The target was peptidyl-tRNA hydrolase from Pyrobaculum aerophilum.

Target sequence: MDVKMTIAIRGDLKISCGKAAAQAGHAAVECVLAAMGDAKWRKWLDQWLEEGQKKIVLTADDAAHLYQLHERAKSLGLPTAVVIDAGLTELPPGTPTAICVGPAPDELVDKVTGSLKLYK

Starting minibinder sequence: SEEEKRRTEAAKAGFVASAEKLRKEFSPLLNAAERREQGRLHHEILLAVTSADVSVEEVQALVRRLAREHPAVRPYLRAVLKEVGKMKAAMQ

A model of the two together, with the target as the first chain:
């Protein structure tokens, strides 16, 4: 059983690649923290940590899409978080920028983000 | 029905877009700490709106409570409450 984390960044934001990378880093930390706080997710987290922390960065349409993905991940019992920018980018403070899903089995994560395209 | 579900999802997406516009509109009136407070409350409201387990009436109650408890960002929260009302109307 393979495990992964996916991160979806809003494609409707015009942010530099360095800032997008920082948002992906923030997202990864948030989902690790979420998984550490739940006994059922810890097995997937431990496996993911041992196996090289596979991450795939994808594109979400907009803020509404981030929250729709978040609700779907929650309904499937998966680790998830929405990233809120703290005002360290060119964006207004409090902007939702990204979502993470996992670490979790590939096929469960794909039920949330499997249709999304890679972030460019 | 499927039409009702589609209407509800469209109304919620419209609310999220409007709330994001309001946050940006009110943000210049706030200092840094107040902007962080606004951002936390904005996120809490969006989580509630998009949750399958929270009714629009519960969202209204949440936003009224937040407006009472957070005077520094109350003008923004009052505007958000009006948008919840518009979303409720669009769902019907």
């Amino acid at each position: 059983m393979d495990v992964k984390m996916t991160i979806a960044i809003r494609g409707d934001l015009k942010i530099s690649c360095g800032k997008a990378a920082a948002q992906a880093g923030h997202a990864a930390v948030e989902c690790v923290l979420a998984a550490m706080g739940d006994a059922k997710w810890r097995k997937w987290l431990d496996q993911w940590l041992e196996e090289g922390q596979k991450k795939i960065v994808l594109t979400a349409d907009d803020a509404a899409h981030l929250y729709q993905l978040h609700e779907r991940a929650k309904s499937l019992g998966l680790p998830t978080a929405v990233v809120i920018d703290a005002g360290l980018t060119e964006l207004p403070p409090g902007t939702p920028t990204a979502i993470c899903v996992g670490p979790a089995p590939d096929e469960l994560v794909d039920k949330v983000t499997g249709s999304l395209k890679l972030y460019k | 029905s499927e039409e009702e579900k589609r209407r509800t999802e469209a109304a919620k997406a419209g609310f999220v877009a409007s709330a994001e516009k309001l946050r940006k509109e009110f943000s210049p009136l706030l200092n840094a700490a107040e902007r962080r407070e606004q951002g936390r409350l904005h996120h809490e409201i969006l989580l509630a709106v998009t949750s399958a387990d929270v009714s629009v009436e519960e969202v209204q109650a949440l936003v009224r409570r937040l407006a009472r408890e957070h005077p520094a960002v109350r003008p923004y929260l009052r505007a958000v409450l009006k948008e919840v009302g518009k979303m409720k109307a669009a769902m019907q």

All structures and effects on binding described here were computed with a model, not measured.

## Variant 1: position 9

The first variant had glutamine in place of Glu9, in the binder's first helix. The model could not place the starting design reliably on the target, so Glu9 had no assignable partners. Predicted binding was essentially unchanged. Removing the charge left the placement just as uncertain, and the starting design remained the parent sequence.

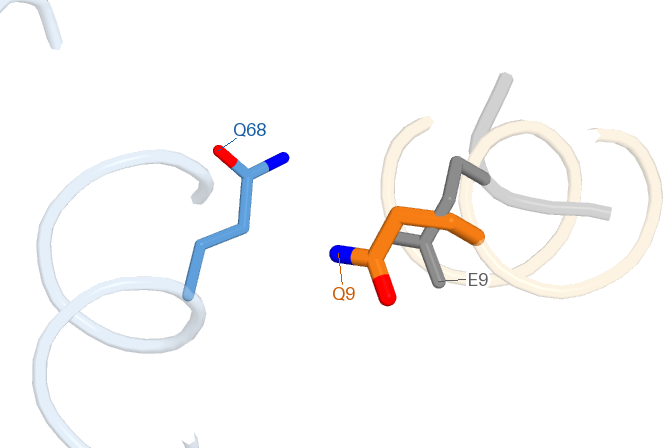
Glutamine in place of binder Glu9, shown with target Gln68; in the close-ups, old side chains are gray, new ones orange and target residues blue. These views use one predicted model apiece and draw its polar contacts as dashes; the text counts only contacts that most of the models share.

## Variant 2: position 52

Next came serine in place of Ala52, a binder loop residue whose contacts were likewise undefined. This variant was more likely to bind, by the model, and became the parent sequence. The binder now took a definite position, with Ser52 making both backbone and side-chain hydrogen bonds to target Glu71. The added hydroxyl, a good donor to a carboxylate, probably helped anchor the loop.

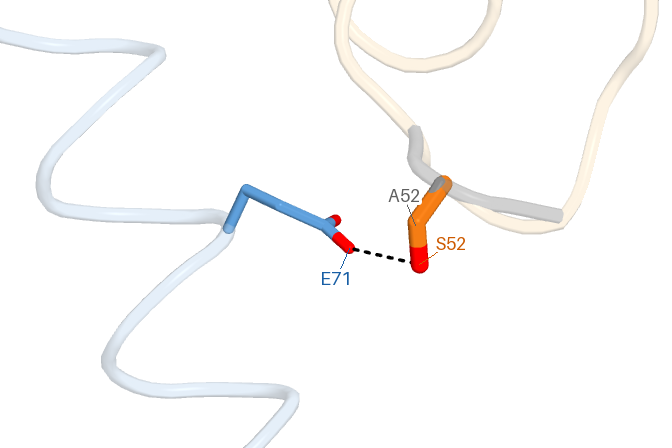
Serine in place of binder Ala52, with target Glu71.

## Variant 3: position 46

Glycine was tried in place of Leu46, which lay in the binder's second helix and rested against target Tyr67. The substitution was predicted to impair binding and was dropped. The complex no longer had a dependable arrangement. Glycine offers no side chain to the tyrosine and tends to loosen helices, and either effect could have been responsible.

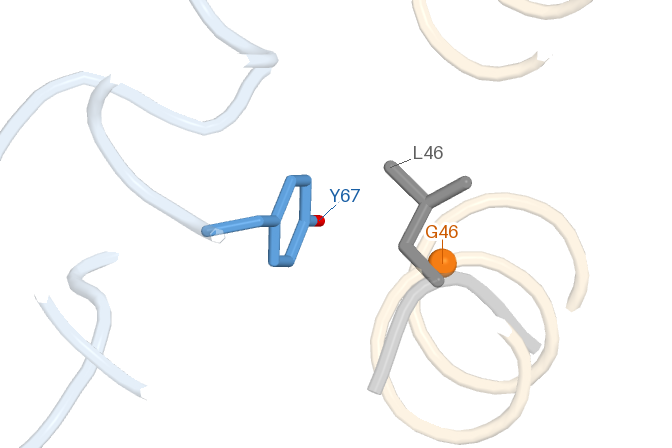
Glycine in place of binder Leu46, with target Tyr67.

## Variant 4: position 47

One residue along, the binder received glutamine in place of Leu47, which had nestled against Tyr67 and His70 on a target helix. By the model, this variant was far less likely to bind, so leucine stayed. No trustworthy docking emerged, suggesting that a flexible, polar amide was a poor replacement for leucine against those rings.

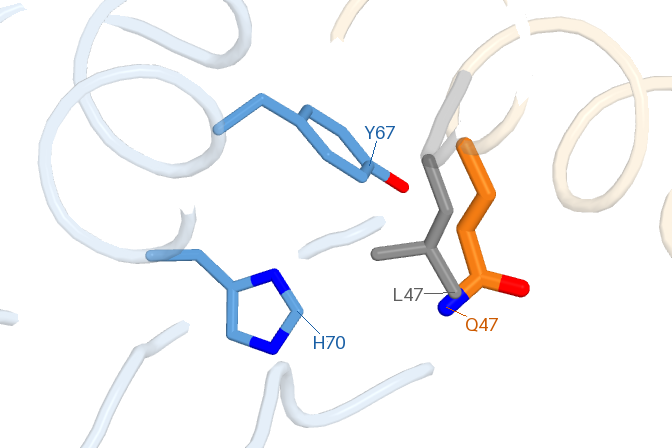
Glutamine in place of binder Leu47, with target Tyr67 and His70.

## Variant 5: positions 13 and 47

This variant combined isoleucine in place of Ala13 with isoleucine in place of Leu47. Ala13, in the binder's first helix, had only grazed target Ala64, while Leu47 had met target Tyr67 and His70. The pair was predicted to impair binding severely, and neither was kept.

The binder's position was again unresolved. A larger residue at 13 may have crowded the target, or isoleucine, which branches nearer the backbone than leucine, may have fitted badly at 47. The two effects could not be separated.

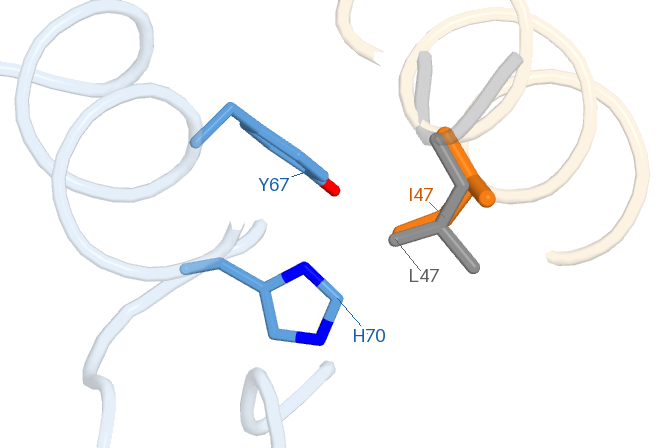
Isoleucine in place of binder Leu47, with target Tyr67 and His70.

## Variant 6: position 23

Leucine went in place of Arg23, in the binder's first helix. The arginine had lain along Gly94 and Thr95 in a target loop, hydrogen bonding to Thr95 and to the backbone of Pro93. The model predicted a large improvement in binding, and the variant became the parent sequence.

Leu23 gave up those hydrogen bonds and settled against target Pro92 and Gly94. A proline ring and a bare glycine backbone plausibly suited a compact nonpolar side chain. Arginine's hydrogen bonds may not have repaid the cost of immobilizing a long, charged group and partly removing it from water.

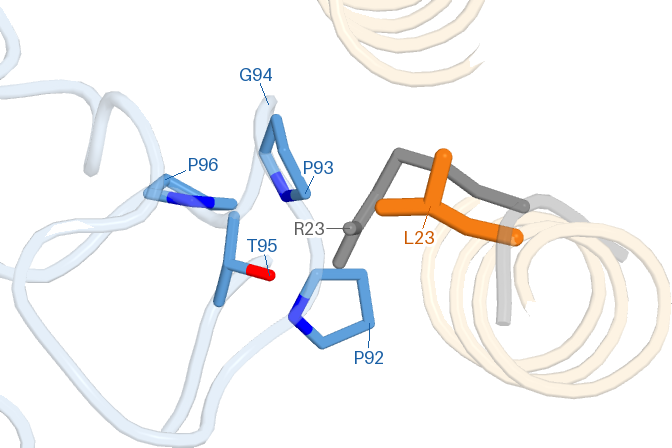
Leucine in place of binder Arg23, with the target loop from Pro92 to Pro96.

## Variant 7: position 43

The binder's second helix then took isoleucine in place of His43. The histidine had hydrogen bonded to target Tyr67 and fitted against that residue and the target's strand residues Val82 and Ile84. The result was less likely to bind, by the model, and was set aside.

Ile43 touched target Ile84 and Gly94 but not Tyr67 or Val82, and binder Lys24 lost its contact with target Pro92. Histidine's flat, polar ring apparently supplied a combination of shape and hydrogen bonding that isoleucine could not.

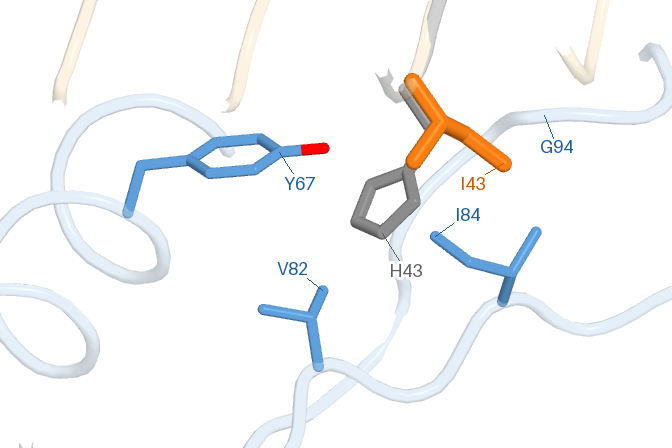
Isoleucine in place of binder His43, with target Tyr67, Val82, Ile84 and Gly94.

## Variant 8: positions 16 and 35

Two substitutions came together: alanine in place of Val16 and glutamine in place of Arg35. Val16, in the binder's first helix, had covered target Ala63 and Ala64, and Arg35, in the second, had leaned on target Pro93. Together they were predicted to impair binding, and the parent sequence stood.

Ala16 reached only Ala64, Gln35 still met Pro93, and binder Leu23 slipped off target Pro92. The reduced packing at 16 looked the likelier cause, although this variant alone could not establish that.

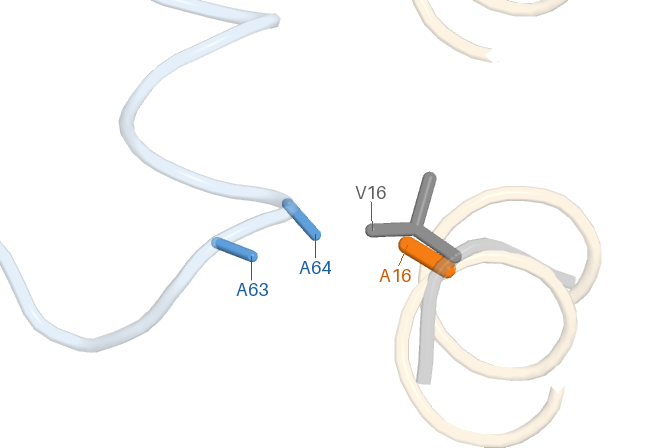
Alanine in place of binder Val16, with target Ala63 and Ala64.

## Variant 9: positions 50 and 51

Here the binder carried phenylalanine in place of Thr50, at the end of its second helix, and aspartate in place of Ser51, in the following loop. Thr50 had contacted target Tyr67, and Ser51 had just brushed target Glu71. The model rated the variant more likely to bind, and both substitutions entered the parent sequence.

Phe50 spread across target Ala64, Tyr67 and Gln68. Asp51 formed a salt bridge with target Lys74, though it also sat near the negative charge of Glu71. Elsewhere, binder Glu9 gained a hydrogen bond to target Gln68. The new interactions presumably outweighed any repulsion, but neither substitution could be credited individually.

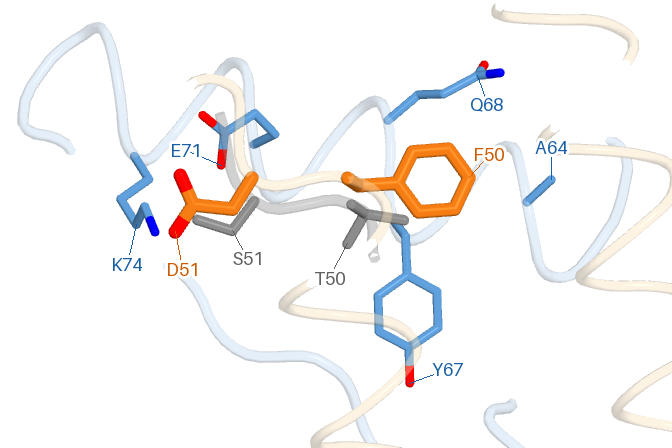
Phenylalanine and aspartate in place of binder Thr50 and Ser51, with target Ala64, Tyr67, Gln68, Glu71 and Lys74.

## Variant 10: position 23

Threonine was put in place of binder Leu23, which had sat against target Pro92 and Gly94. This was predicted to impair binding, and leucine was retained. Thr23 made no persistent contact with the target, and binder Arg35 came away from target Pro93. Threonine was probably too short to reach the loop, supporting the idea that leucine contributed useful packing of its own.

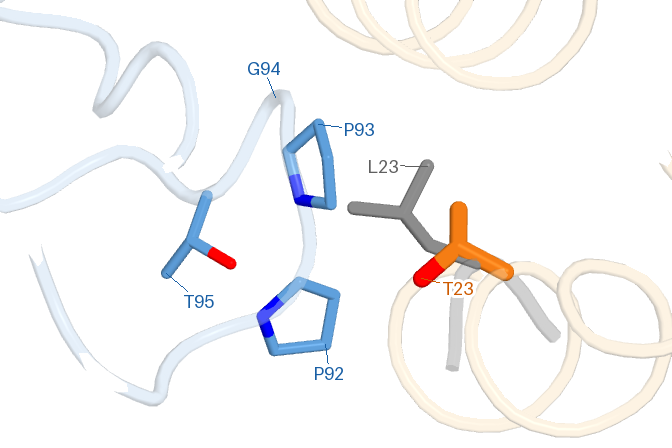
Threonine in place of binder Leu23, with target Pro92, Pro93, Gly94 and Thr95.

## Variant 11: position 27

Farther along the binder's first helix, phenylalanine stood in place of Ser27, which had made only glancing contact with target Pro92. The variant was about as likely to bind as the parent sequence, by the model, and was not adopted.

Phe27 lay against target Pro92 and Pro93. However, binder Glu9 lost its hydrogen bond to target Gln68, and binder Leu23 and Lys24 parted from target Gly94 and Pro92, respectively. The bulky ring seemed to trade existing contacts for new ones.

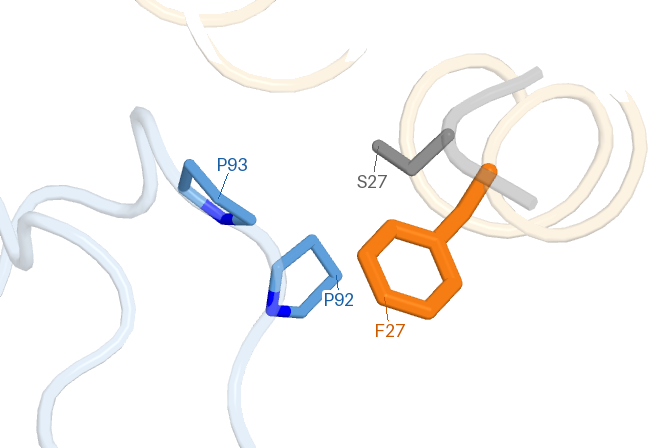
Phenylalanine in place of binder Ser27, with target Pro92 and Pro93.

## Variant 12: position 46

This variant had asparagine in place of binder Leu46, one of the side chains bearing on target Tyr67. It was predicted to improve binding slightly and became the parent sequence. Asn46 also rested against Tyr67, so the contacts did not explain the small gain. Taken with the glycine result, this suggested that the position benefited from a side chain, though not necessarily a hydrophobic one.

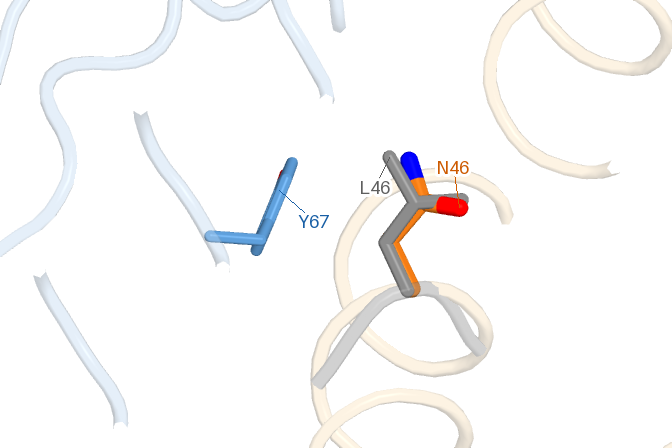
Asparagine in place of binder Leu46, with target Tyr67.

## Variant 13: positions 35 and 78

Glutamine in place of Arg35 was now paired with leucine in place of Arg78. Binder Arg35 had touched target Pro93, while Arg78, in the binder's fourth helix, had no regular partner on the target. The model saw no appreciable change in binding, and neither substitution was carried forward. Gln35 preserved the proline contact and Leu78 did not engage the target, which probably accounted for the indifference.

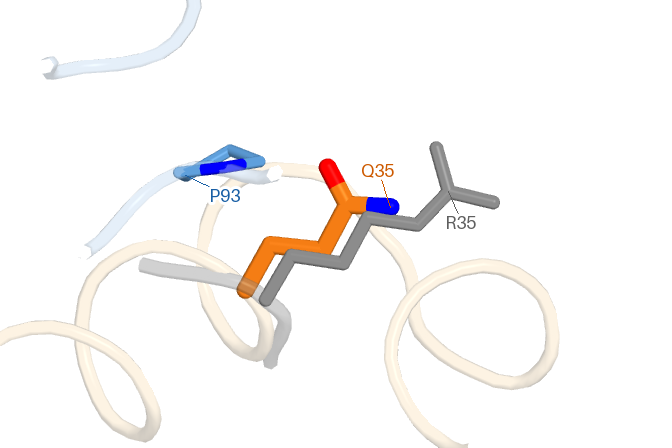
Glutamine in place of binder Arg35, with target Pro93.

## Variant 14: position 35

Glutamine in place of binder Arg35, the neighbor of target Pro93, was then tried alone. Predicted binding stayed about level, and the parent sequence kept its arginine. Gln35 again met Pro93, and binder Leu47 picked up contact with target His70 without evident benefit.

The proline contact apparently needed no positive charge. This also pointed to alanine at 16 as the liability in variant 8, although the parent sequence had changed since then.

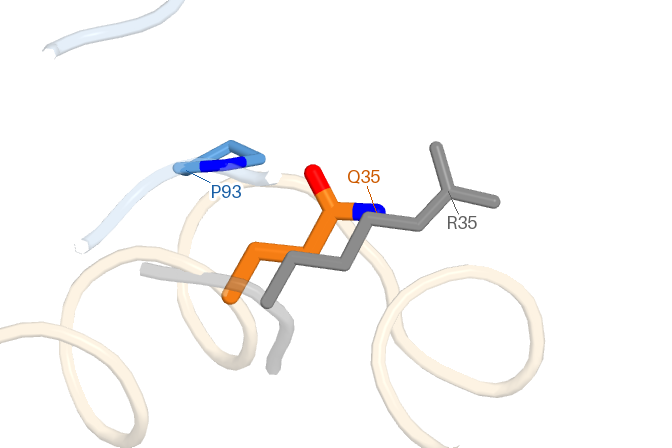
Glutamine in place of binder Arg35 as a single substitution, with target Pro93.

## Variant 15: position 27

Asparagine was introduced in place of binder Ser27, at the fringe of target Pro92. By the model, binding was about as likely as before, and serine remained. Asn27 made fuller contact with Pro92, but as with phenylalanine, extra packing from this position seemed to bring no net advantage.

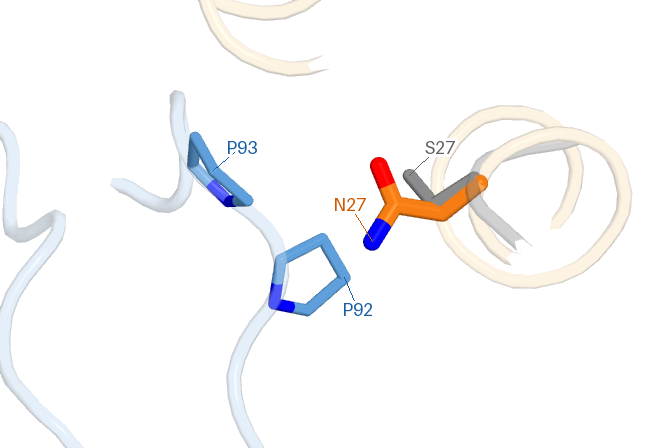
Asparagine in place of binder Ser27, with target Pro92 and Pro93.

## Variant 16: position 75

The binder's fourth helix received alanine in place of Pro75, which had no consistent contact with the target. The prediction hardly moved, and the substitution was not retained. Ala75 was also clear of the interface, the likely reason it mattered so little.

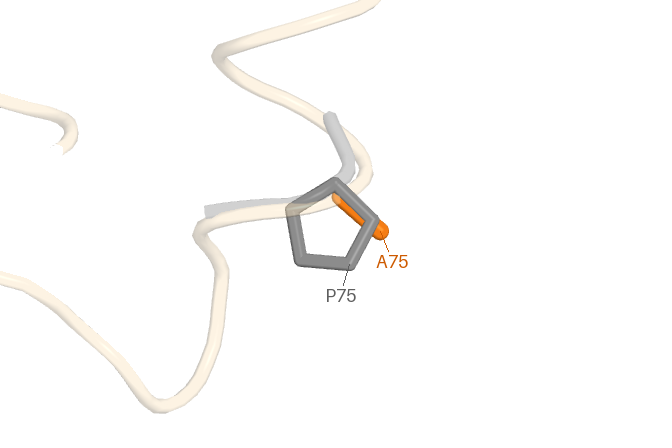
Alanine in place of binder Pro75, with no target residue near enough to be shown.

## The resulting design

The best design overall was variant 12, which was far more likely to bind than the starting design, by the model. It carried leucine in place of Arg23, asparagine in place of Leu46, phenylalanine in place of Thr50, aspartate in place of Ser51 and serine in place of Ala52. Its interface was predicted with confidence.

Final sequence: SEEEKRRTEAAKAGFVASAEKLLKEFSPLLNAAERREQGRLHHEINLAVFDSDVSVEEVQALVRRLAREHPAVRPYLRAVLKEVGKMKAAMQ

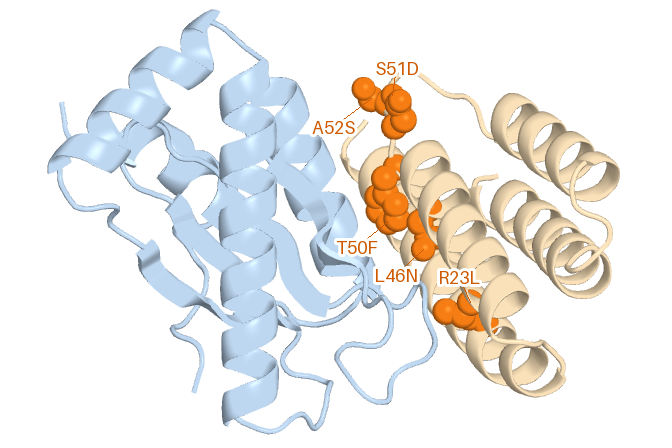
The whole final complex, with the target pale blue, the binder pale orange and side chains that differ from the starting design as orange spheres.

## What the predictions favored

The predictions favored a binder that gathered His43, Asn46, Leu47 and Phe50 around target Tyr67. Histidine suited position 43, where it could hydrogen bond to the tyrosine while reaching target Val82 and Ile84. Leucine was preferred at 47, whereas 46 accepted leucine or, slightly better, asparagine. In the adjoining binder loop, serine at 52 supplied hydrogen bonding to target Glu71. An aromatic ring at 50 and an acid at 51, facing target Lys74, were favored as a pair.

On the binder's first helix, the model preferred a nonpolar side chain at 23 long enough to reach target Pro92 and Gly94, and probably valine's bulk at 16 against target Ala63 and Ala64. Binder Glu9 hydrogen bonded to target Gln68 and binder Glu20 formed a salt bridge with target Arg10, though the value of neither interaction was isolated. Binder position 35 covered target Pro93 about equally well with arginine or glutamine, and the substitutions tried at 27, 75 and 78 made little difference.

The choices to avoid, by these predictions, were arginine or threonine at 23, isoleucine at 43, glycine at 46, glutamine at 47, isoleucines at 13 and 47 together, and probably alanine at 16.